Mutating a nanobody against a Veillonella head-tail connector protein

The target is a head-tail connector protein from Veillonella, or possibly one domain of it: MTIDEAKLYLRIDTDEEDSEIQQLINASISYIESTTGKKYNDSYPLMDQLSLLLVTHWYTNRNLANKSSMIGEYPHSITDMLITIKYNSNYEEV

The starting binder is a 113-residue nanobody: QVQLVESGGGLVQPGRSLRLSCAASGYTGSILYMAWYRQAPGKQRELVASILLSGSKYYADSVKGRFTISRDNGKNTVYLQMNSLKPEDTAVYYCNVESRDYWGQGTQVTVSS

Predicted starting complex, target first:
């Protein structure tokens, strides 16, 4: 997933947050690999979509600490994608 | 030799329905992920909906409640039922499965009075 794709989905018109968004993209790749044990490759549309959903989730919830508590559940679509990647040999092991 | 063949597009009035199909061939094994994208002239290709082999579905906000994705695993075919069509749904619609390197010619959907 590119930063321009992420900004399109997030409806961001400026470059002010590019460094933060890129860090979220990089974190999503690390999260997918550590959680599934599979090597990330954005040529797989499922991995690309999962990265986008993770970045969107973290970006929209970036201020949870200001609301006194964090609730750590991911949307069902994110967990289904992680399970699909983890348990299928179509994806290369790390 | 992966092939993706989209069909079912056309010219329709606002509020009408269309059903798109995409047949995927040349794959061995189960197809884990199937999706519909669309691209309007001068715009980036955007995700519309996706479906996993498990049946889990995702929709872009702009189409939720109007579009329904489904798949026939026996035929490696993905469908998009498009109801309550709006002029902003006008685009070439593409399916994508397994690899972002392969795209078909797409099917044109035009929603106009």
């Amino acid at each position: 997933m590119t930063i321009d794709e992420a900004k399109l989905y997030l409806r961001i018109d400026t470059d002010e947050e590019d460094s933060e968004i890129q860090q979220l993209i990089n974190a999503s790749i690390s999260y997918i690999e550590s959680t599934t044990g599979k090597k990330y490759n954005d040529s797989y549309p499922l991995m690309d979509q999962l990265s986008l959903l993770l970045v969107t989730h973290w970006y929209t919830n970036r201020n949870l600490a200001n609301k006194s508590s964090m609730i750590g559940e991911y949307p069902h679509s994110i967990t289904d994608m992680l399970i699909t990647i983890k348990y299928n040999s179509n994806y290369e092991e790390v | 030799q992966v092939q993706l063949v989209e069909s079912g597009g056309g010219l329709v009035q606002p509020g009408r329905s269309l059903r798109l199909s995409c047949a995927a061939s040349g794959y061995t094994g189960s197809i884990l992920y199937m999706a519909w994208y669309r691209q309007a002239p001068g715009k980036q290709r955007e995700l519309v909906a996706s479906i996993l082999l498990s049946g889990s579905k995702y929709y872009a906000d702009s189409v939720k409640g109007r579009f329904t994705i489904s798949r026939d695993n026996g035929k490696n075919t993905v469908y998009l039922q498009m109801n309550s069509l709006k002029p902003e749904d006008t685009a070439v619609y593409y399916c994508n499965v397994e690899s972002r390197d392969y795209w078909g010619q797409g099917t044109q959907v035009t929603v106009s009075s």

The site combines target helix residues, including Pro45, Leu46, Gln49, Asp80 and Thr84, with loops around Ser43 and Asn90. Numbering runs sequentially along each chain, without an antibody scheme. Nothing here is measured in a lab: every structure and outcome is a computer prediction. Each trial mutates the template, the best nanobody so far, which begins as the starting design.

What happens with tyrosine 58 to serine and glutamate 98 to threonine? In the binder's CDR2 loop, Tyr58 hydrogen bonds to target Tyr9 and rests on Leu53. In CDR3, Glu98 only grazes target Ser43, Tyr44, Pro45, Asn90 and Tyr91.

Result: The pair scores far below the template and yields no reliable pose. Losing the ring against Leu53 may matter, but the two effects cannot be separated.

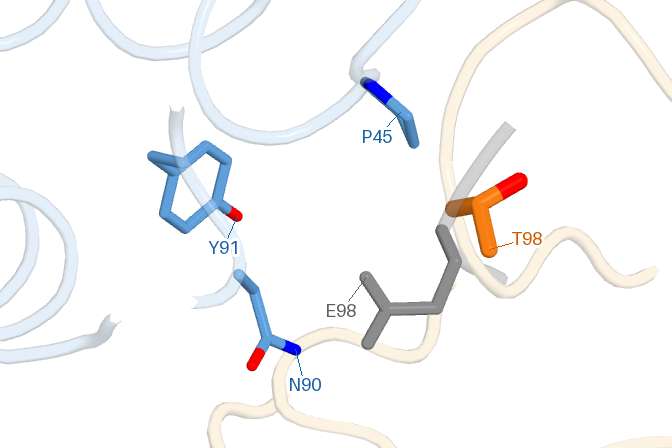
Glutamate 98 to threonine on the template's pose near target Pro45, Asn90 and Tyr91, with the old side chain gray, the new one orange and target residues blue. In every panel, a dashed line is a polar contact in that particular model; the discussion ignores those that don't recur across predictions.

What about glutamate 98 to aspartate? This keeps the charge of the loosely engaged Glu98 while shortening it by one carbon.

Result: The variant outperforms the template in silico and replaces it. Asp98 packs against target Tyr44 and hydrogen bonds to Tyr91 and the Leu46 backbone, while binder Arg100 gains a hydrogen bond to the target's Asp42 backbone. Binder Leu32 loses touch with target Asn90 and Tyr91, and binder Leu52 with target Leu46. The shorter side chain probably places its carboxylate where it can accept hydrogen bonds, outweighing that lost packing.

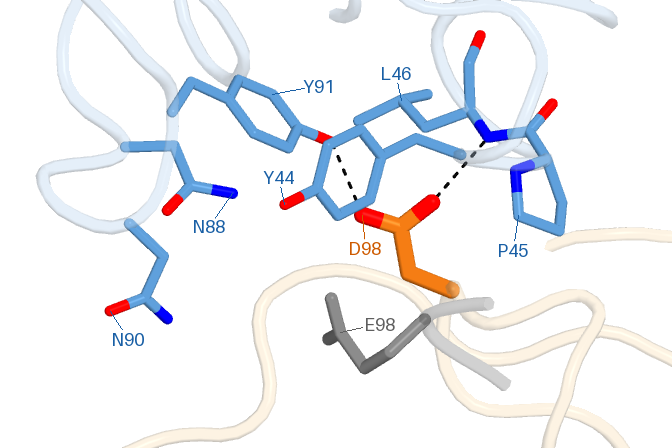
Glutamate 98 to aspartate, with target Tyr44, Leu46 and Tyr91.

How does leucine 52 to phenylalanine fare? Leu52, in CDR2, lies against Asp80 and Met81 on a target helix.

Result: Predicted binding is much weaker, with no trustworthy placement of the nanobody. Both residues are hydrophobic, so the larger, rigid ring may simply not fit.

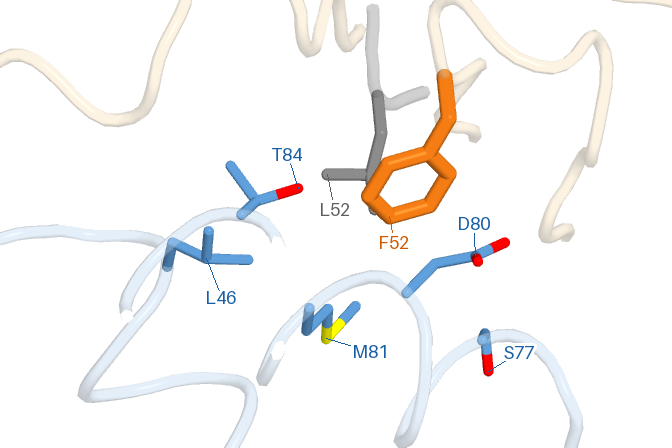
Leucine 52 to phenylalanine, with target Asp80, Met81 and Thr84.

What comes of leucine 32 to phenylalanine together with tyrosine 58 to histidine? Leu32, in CDR1, touches target Thr84 and Asn88, while Tyr58 starts out contacting target Tyr9 and Leu53.

Result: This pair is expected to enhance affinity, and it joins Asp98 in the template. Phe32 keeps both contacts and also reaches target Tyr87. His58 stays on Leu53 without the hydrogen bond to Tyr9. The broader packing of Phe32 is a plausible cause, though neither mutation is tested alone.

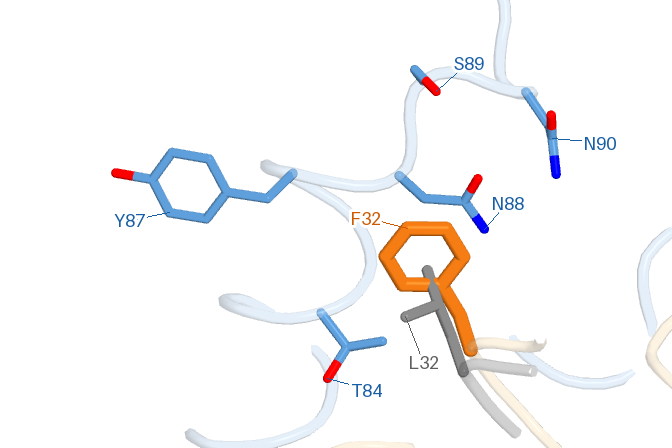
Leucine 32 to phenylalanine, with target Thr84, Tyr87 and Asn88.

What follows from tyrosine 33 to methionine plus aspartate 98 to glutamate? Tyr33, in CDR1, covers target Pro45, Leu46 and Gln49 and hydrogen bonds to Gln49. Asp98 contacts target Tyr44, Leu46 and Tyr91.

Result: The variant underperforms badly in silico, and its pose is uncertain. Methionine lacks tyrosine's ring and hydroxyl, and glutamate undoes an earlier gain, so both could contribute.

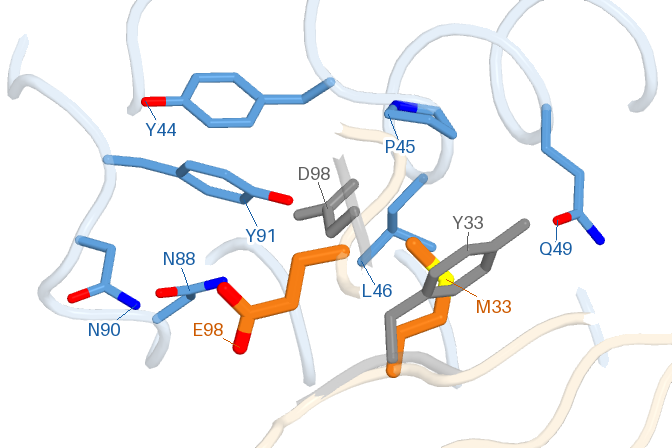
Tyrosine 33 to methionine and aspartate 98 to glutamate on the template's pose, with target Pro45, Leu46, Gln49 and Tyr91.

What does serine 99 to aspartate do? Ser99, in CDR3, just brushes target Ser43 and Pro45.

Result: It is expected to reduce affinity sharply, and no dependable pose emerges. Another negative charge near target Asp48 could be unwelcome, but the serine's faint contacts do not explain the drop.

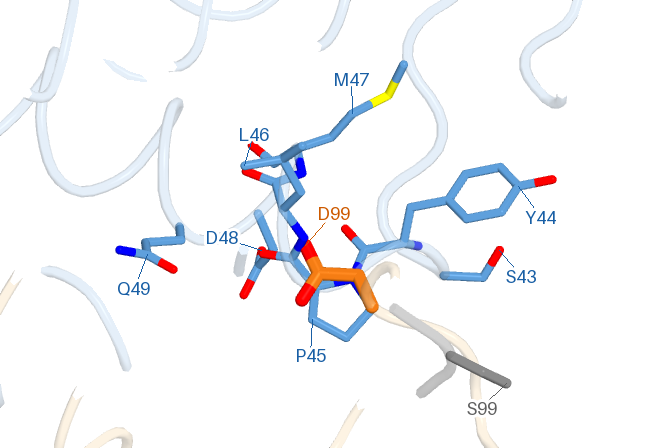
Serine 99 to aspartate on the template's pose, with target Ser43, Pro45 and Asp48.

How about histidine 58 to tyrosine with serine 99 to glycine? His58 leans on target Leu53, and Ser99 sits at the edge of target Ser43 and Pro45.

Result: The pair scores far below the template, without a convincing pose. Earlier templates accommodate Tyr58, which casts some suspicion on glycine loosening CDR3, but either mutation could be responsible.

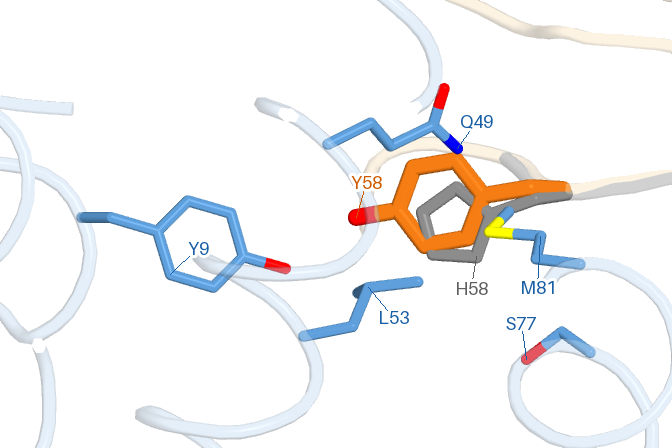
Histidine 58 to tyrosine on the template's pose, with target Tyr9, Gln49 and Leu53.

And serine 99 to methionine? A long, nonpolar side chain replaces the small serine beside target Ser43 and Pro45.

Result: The nanobody is predicted to bind far more weakly and cannot be placed reliably. Methionine is neutral, so charge cannot be the whole story here. Space or loop shape may be the constraint.

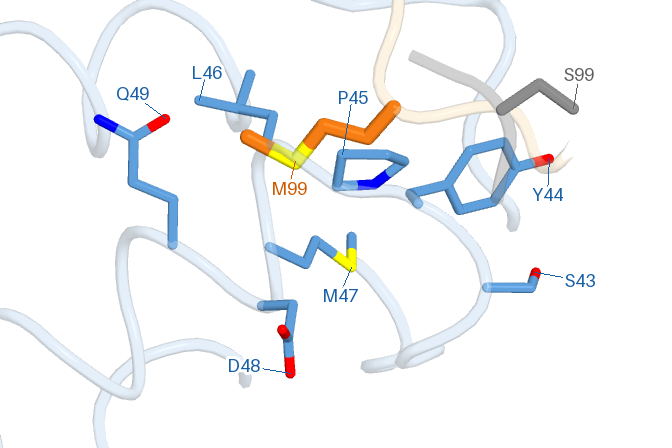
Serine 99 to methionine on the template's pose, with target Ser43, Tyr44 and Pro45.

What happens with phenylalanine 32 to isoleucine and arginine 100 to glutamate? Phe32 spans target Thr84, Tyr87 and Asn88. Arg100, in CDR3, forms a salt bridge with target Asp48, packs against Ser43, and hydrogen bonds to the backbones of Asp42 and Ser43.

Result: Expected affinity falls steeply, leaving no credible pose. Reversing the charge likely turns attraction to Asp48 into repulsion, although the missing ring at 32 may also cost.

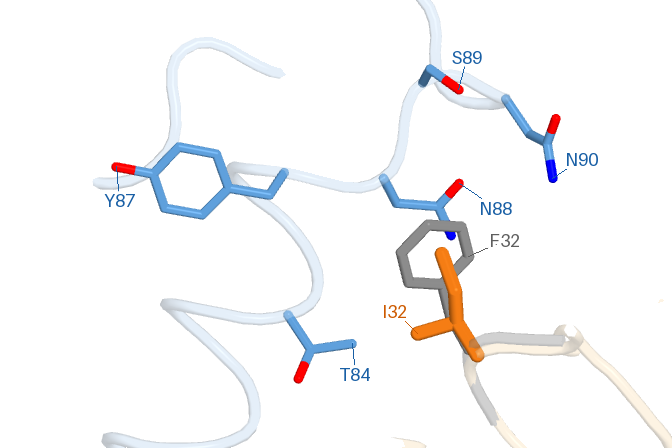
Phenylalanine 32 to isoleucine on the template's pose, with target Thr84, Tyr87 and Asn88.

What about aspartate 98 to glutamine? Asp98 sits against target Tyr44, hydrogen bonded to Tyr91 and the Leu46 backbone.

Result: Glutamine heavily underperforms in silico, with no settled pose. It is neutral and as long as the original glutamate, so it probably cannot reproduce aspartate's close hydrogen bonds.

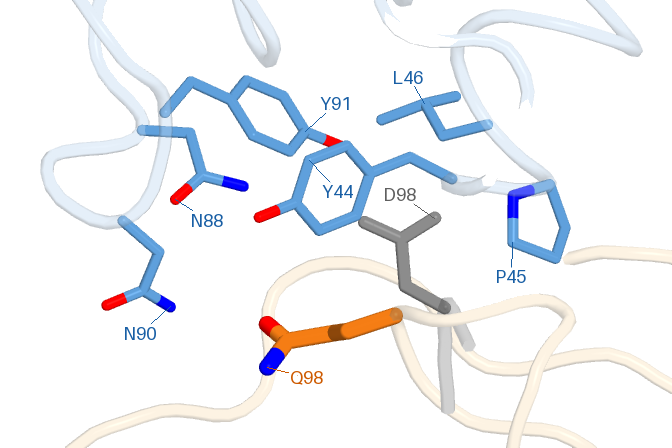
Aspartate 98 to glutamine on the template's pose, with target Tyr44, Leu46 and Tyr91.

How does tyrosine 27 to glutamine fare? In the template, this CDR1 tyrosine hydrogen bonds to target Asn90.

Result: The variant scores far below the template. Gln27 makes no consistent target contact, and binder Leu52 loses its packing against target Thr84. Glutamine may be too short to reach Asn90, and the distant loss suggests that the nanobody shifts.

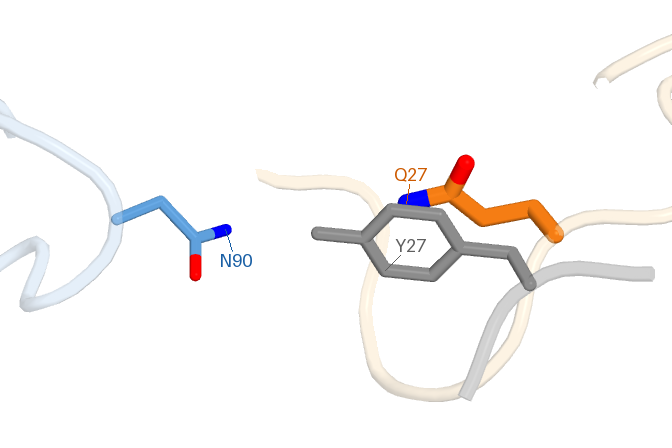
Tyrosine 27 to glutamine, with target Asn90.

What comes of phenylalanine 32 to leucine plus serine 56 to arginine? Phe32 lies across target Thr84, Tyr87 and Asn88, while Ser56, in CDR2, touches and hydrogen bonds to target Asp80.

Result: Much weaker binding is predicted, and the pose is unresolved. Arginine could in principle pair with Asp80 but may be too long for so close a contact. The return to Leu32 could share the blame.

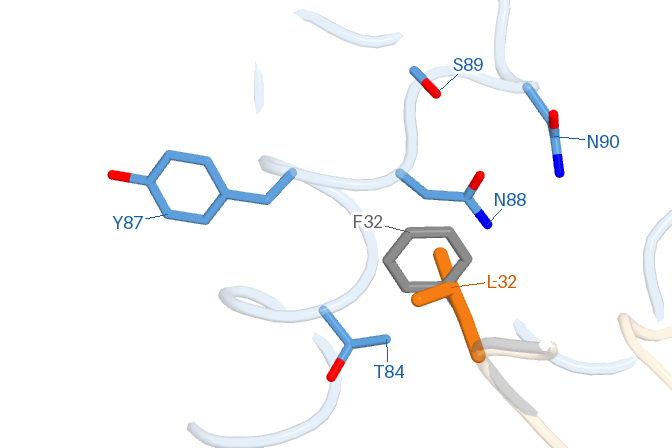
Phenylalanine 32 to leucine on the template's pose, with target Thr84, Tyr87 and Asn88.

What does phenylalanine 32 to serine do? A small hydroxyl side chain replaces the ring on target Thr84, Tyr87 and Asn88.

Result: It is expected to reduce affinity greatly. Ser32 hydrogen bonds to target Asn88, and binder Asp98 gains packing against target Leu46, but the ring's contacts disappear. A new hydrogen bond apparently cannot pay for that much uncovered surface.

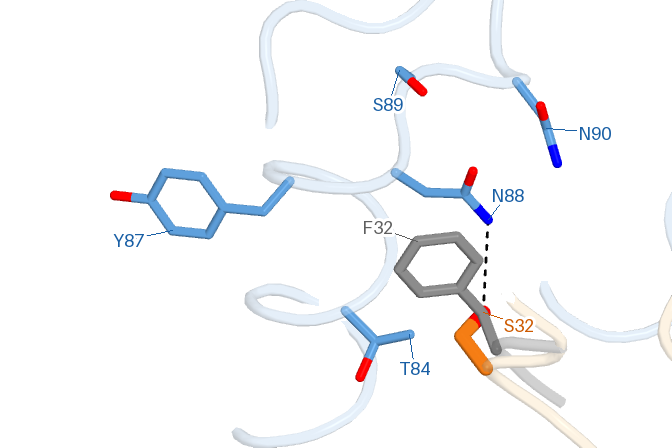
Phenylalanine 32 to serine, with target Thr84, Tyr87 and Asn88.

How about serine 56 to isoleucine? Ser56 sits close against target Asp80 and hydrogen bonds to it.

Result: The variant underperforms by a wide margin in silico, with no reliable pose. Isoleucine cannot make that bond and likely crowds the carboxylate. Added bulk would also fit the arginine outcome.

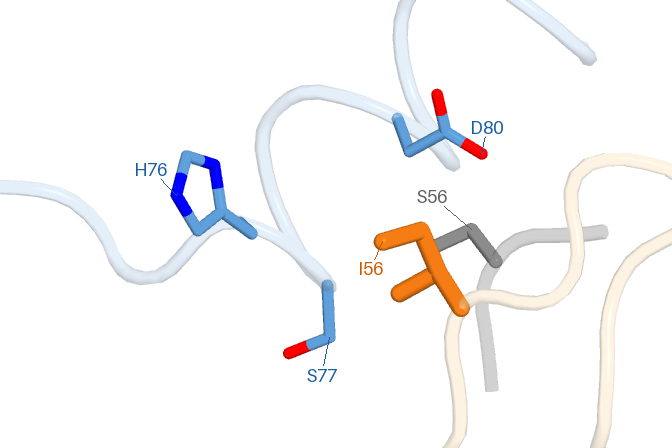
Serine 56 to isoleucine, with target His76, Ser77 and Asp80.

What follows from aspartate 98 to tyrosine? This puts an aromatic ring where the carboxylate meets target Tyr44, Leu46 and Tyr91.

Result: Tyrosine scores far below the template, and the complex has no dependable arrangement. Despite aromatic neighbors, this spot seems to suit a compact hydrogen bond acceptor, consistent with the glutamate and glutamine outcomes.

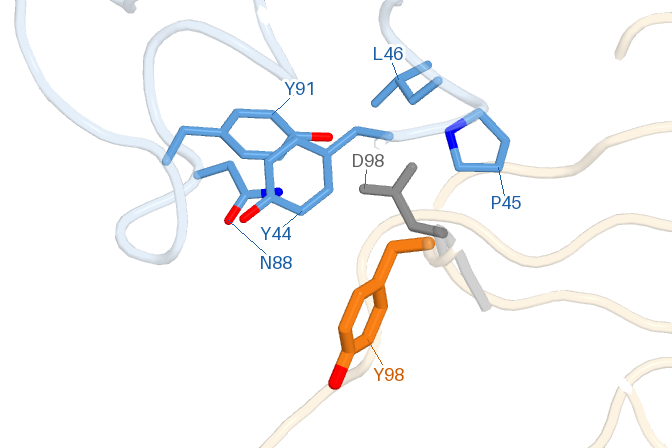
Aspartate 98 to tyrosine on the template's pose, with target Tyr44, Leu46 and Tyr91.

And serine 99 to asparagine? The residue skimming target Ser43 and Pro45 stays polar and neutral but grows.

Result: Predicted binding is again far weaker, with no trustworthy pose. Contacts do not explain this sensitivity. Serine may support the loop shape that positions binder Asp98 and Arg100.

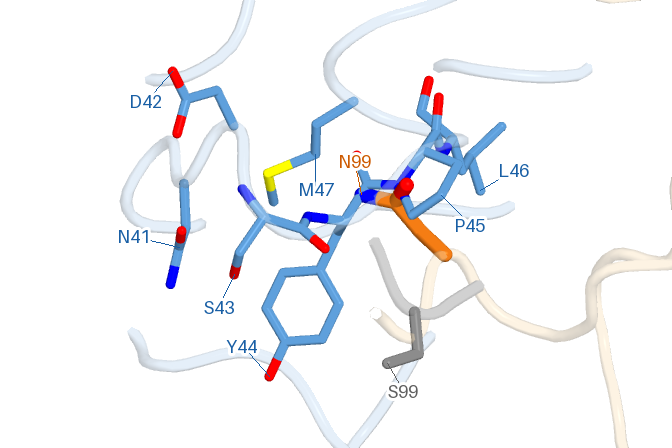
Serine 99 to asparagine on the template's pose, with target Ser43, Tyr44 and Pro45.

The best design overall carries leucine 32 to phenylalanine, tyrosine 58 to histidine and glutamate 98 to aspartate. It far outperforms the start in silico, though its predicted interface is only moderately confident.

Its sequence is: QVQLVESGGGLVQPGRSLRLSCAASGYTGSIFYMAWYRQAPGKQRELVASILLSGSKHYADSVKGRFTISRDNGKNTVYLQMNSLKPEDTAVYYCNVDSRDYWGQGTQVTVSS

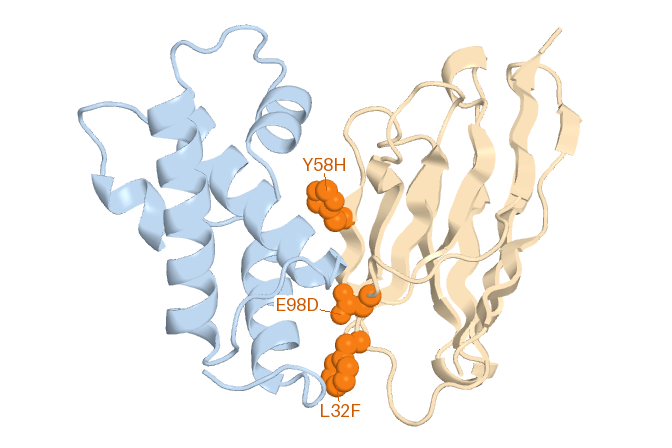
The final complex, with the target pale blue, the binder pale orange and side chains that differ from the start as orange spheres.

For this target, the predictions favor a short acidic residue at binder position 98, hydrogen bonded to target Tyr91 and the Leu46 backbone, and an aromatic ring at 32 across target Thr84, Tyr87 and Asn88. They also favor keeping Tyr27 for target Asn90, Leu52 against the target helix at Asp80 and Met81, Ser56 for target Asp80, and Ser99 in CDR3.

Support is less direct for binder Tyr33 on target Pro45, Leu46 and Gln49, His58 on target Leu53, and Arg100 beside target Asp48, since each changes only in pairs. Binder Leu47 and Ser50 also contact target Gln49 but go untested. The predictions argue against larger side chains at binder positions 52, 56, 98 and 99, against trading the ring at 27 or 32 for a smaller polar group, and, more tentatively, against negative charge facing target Asp48.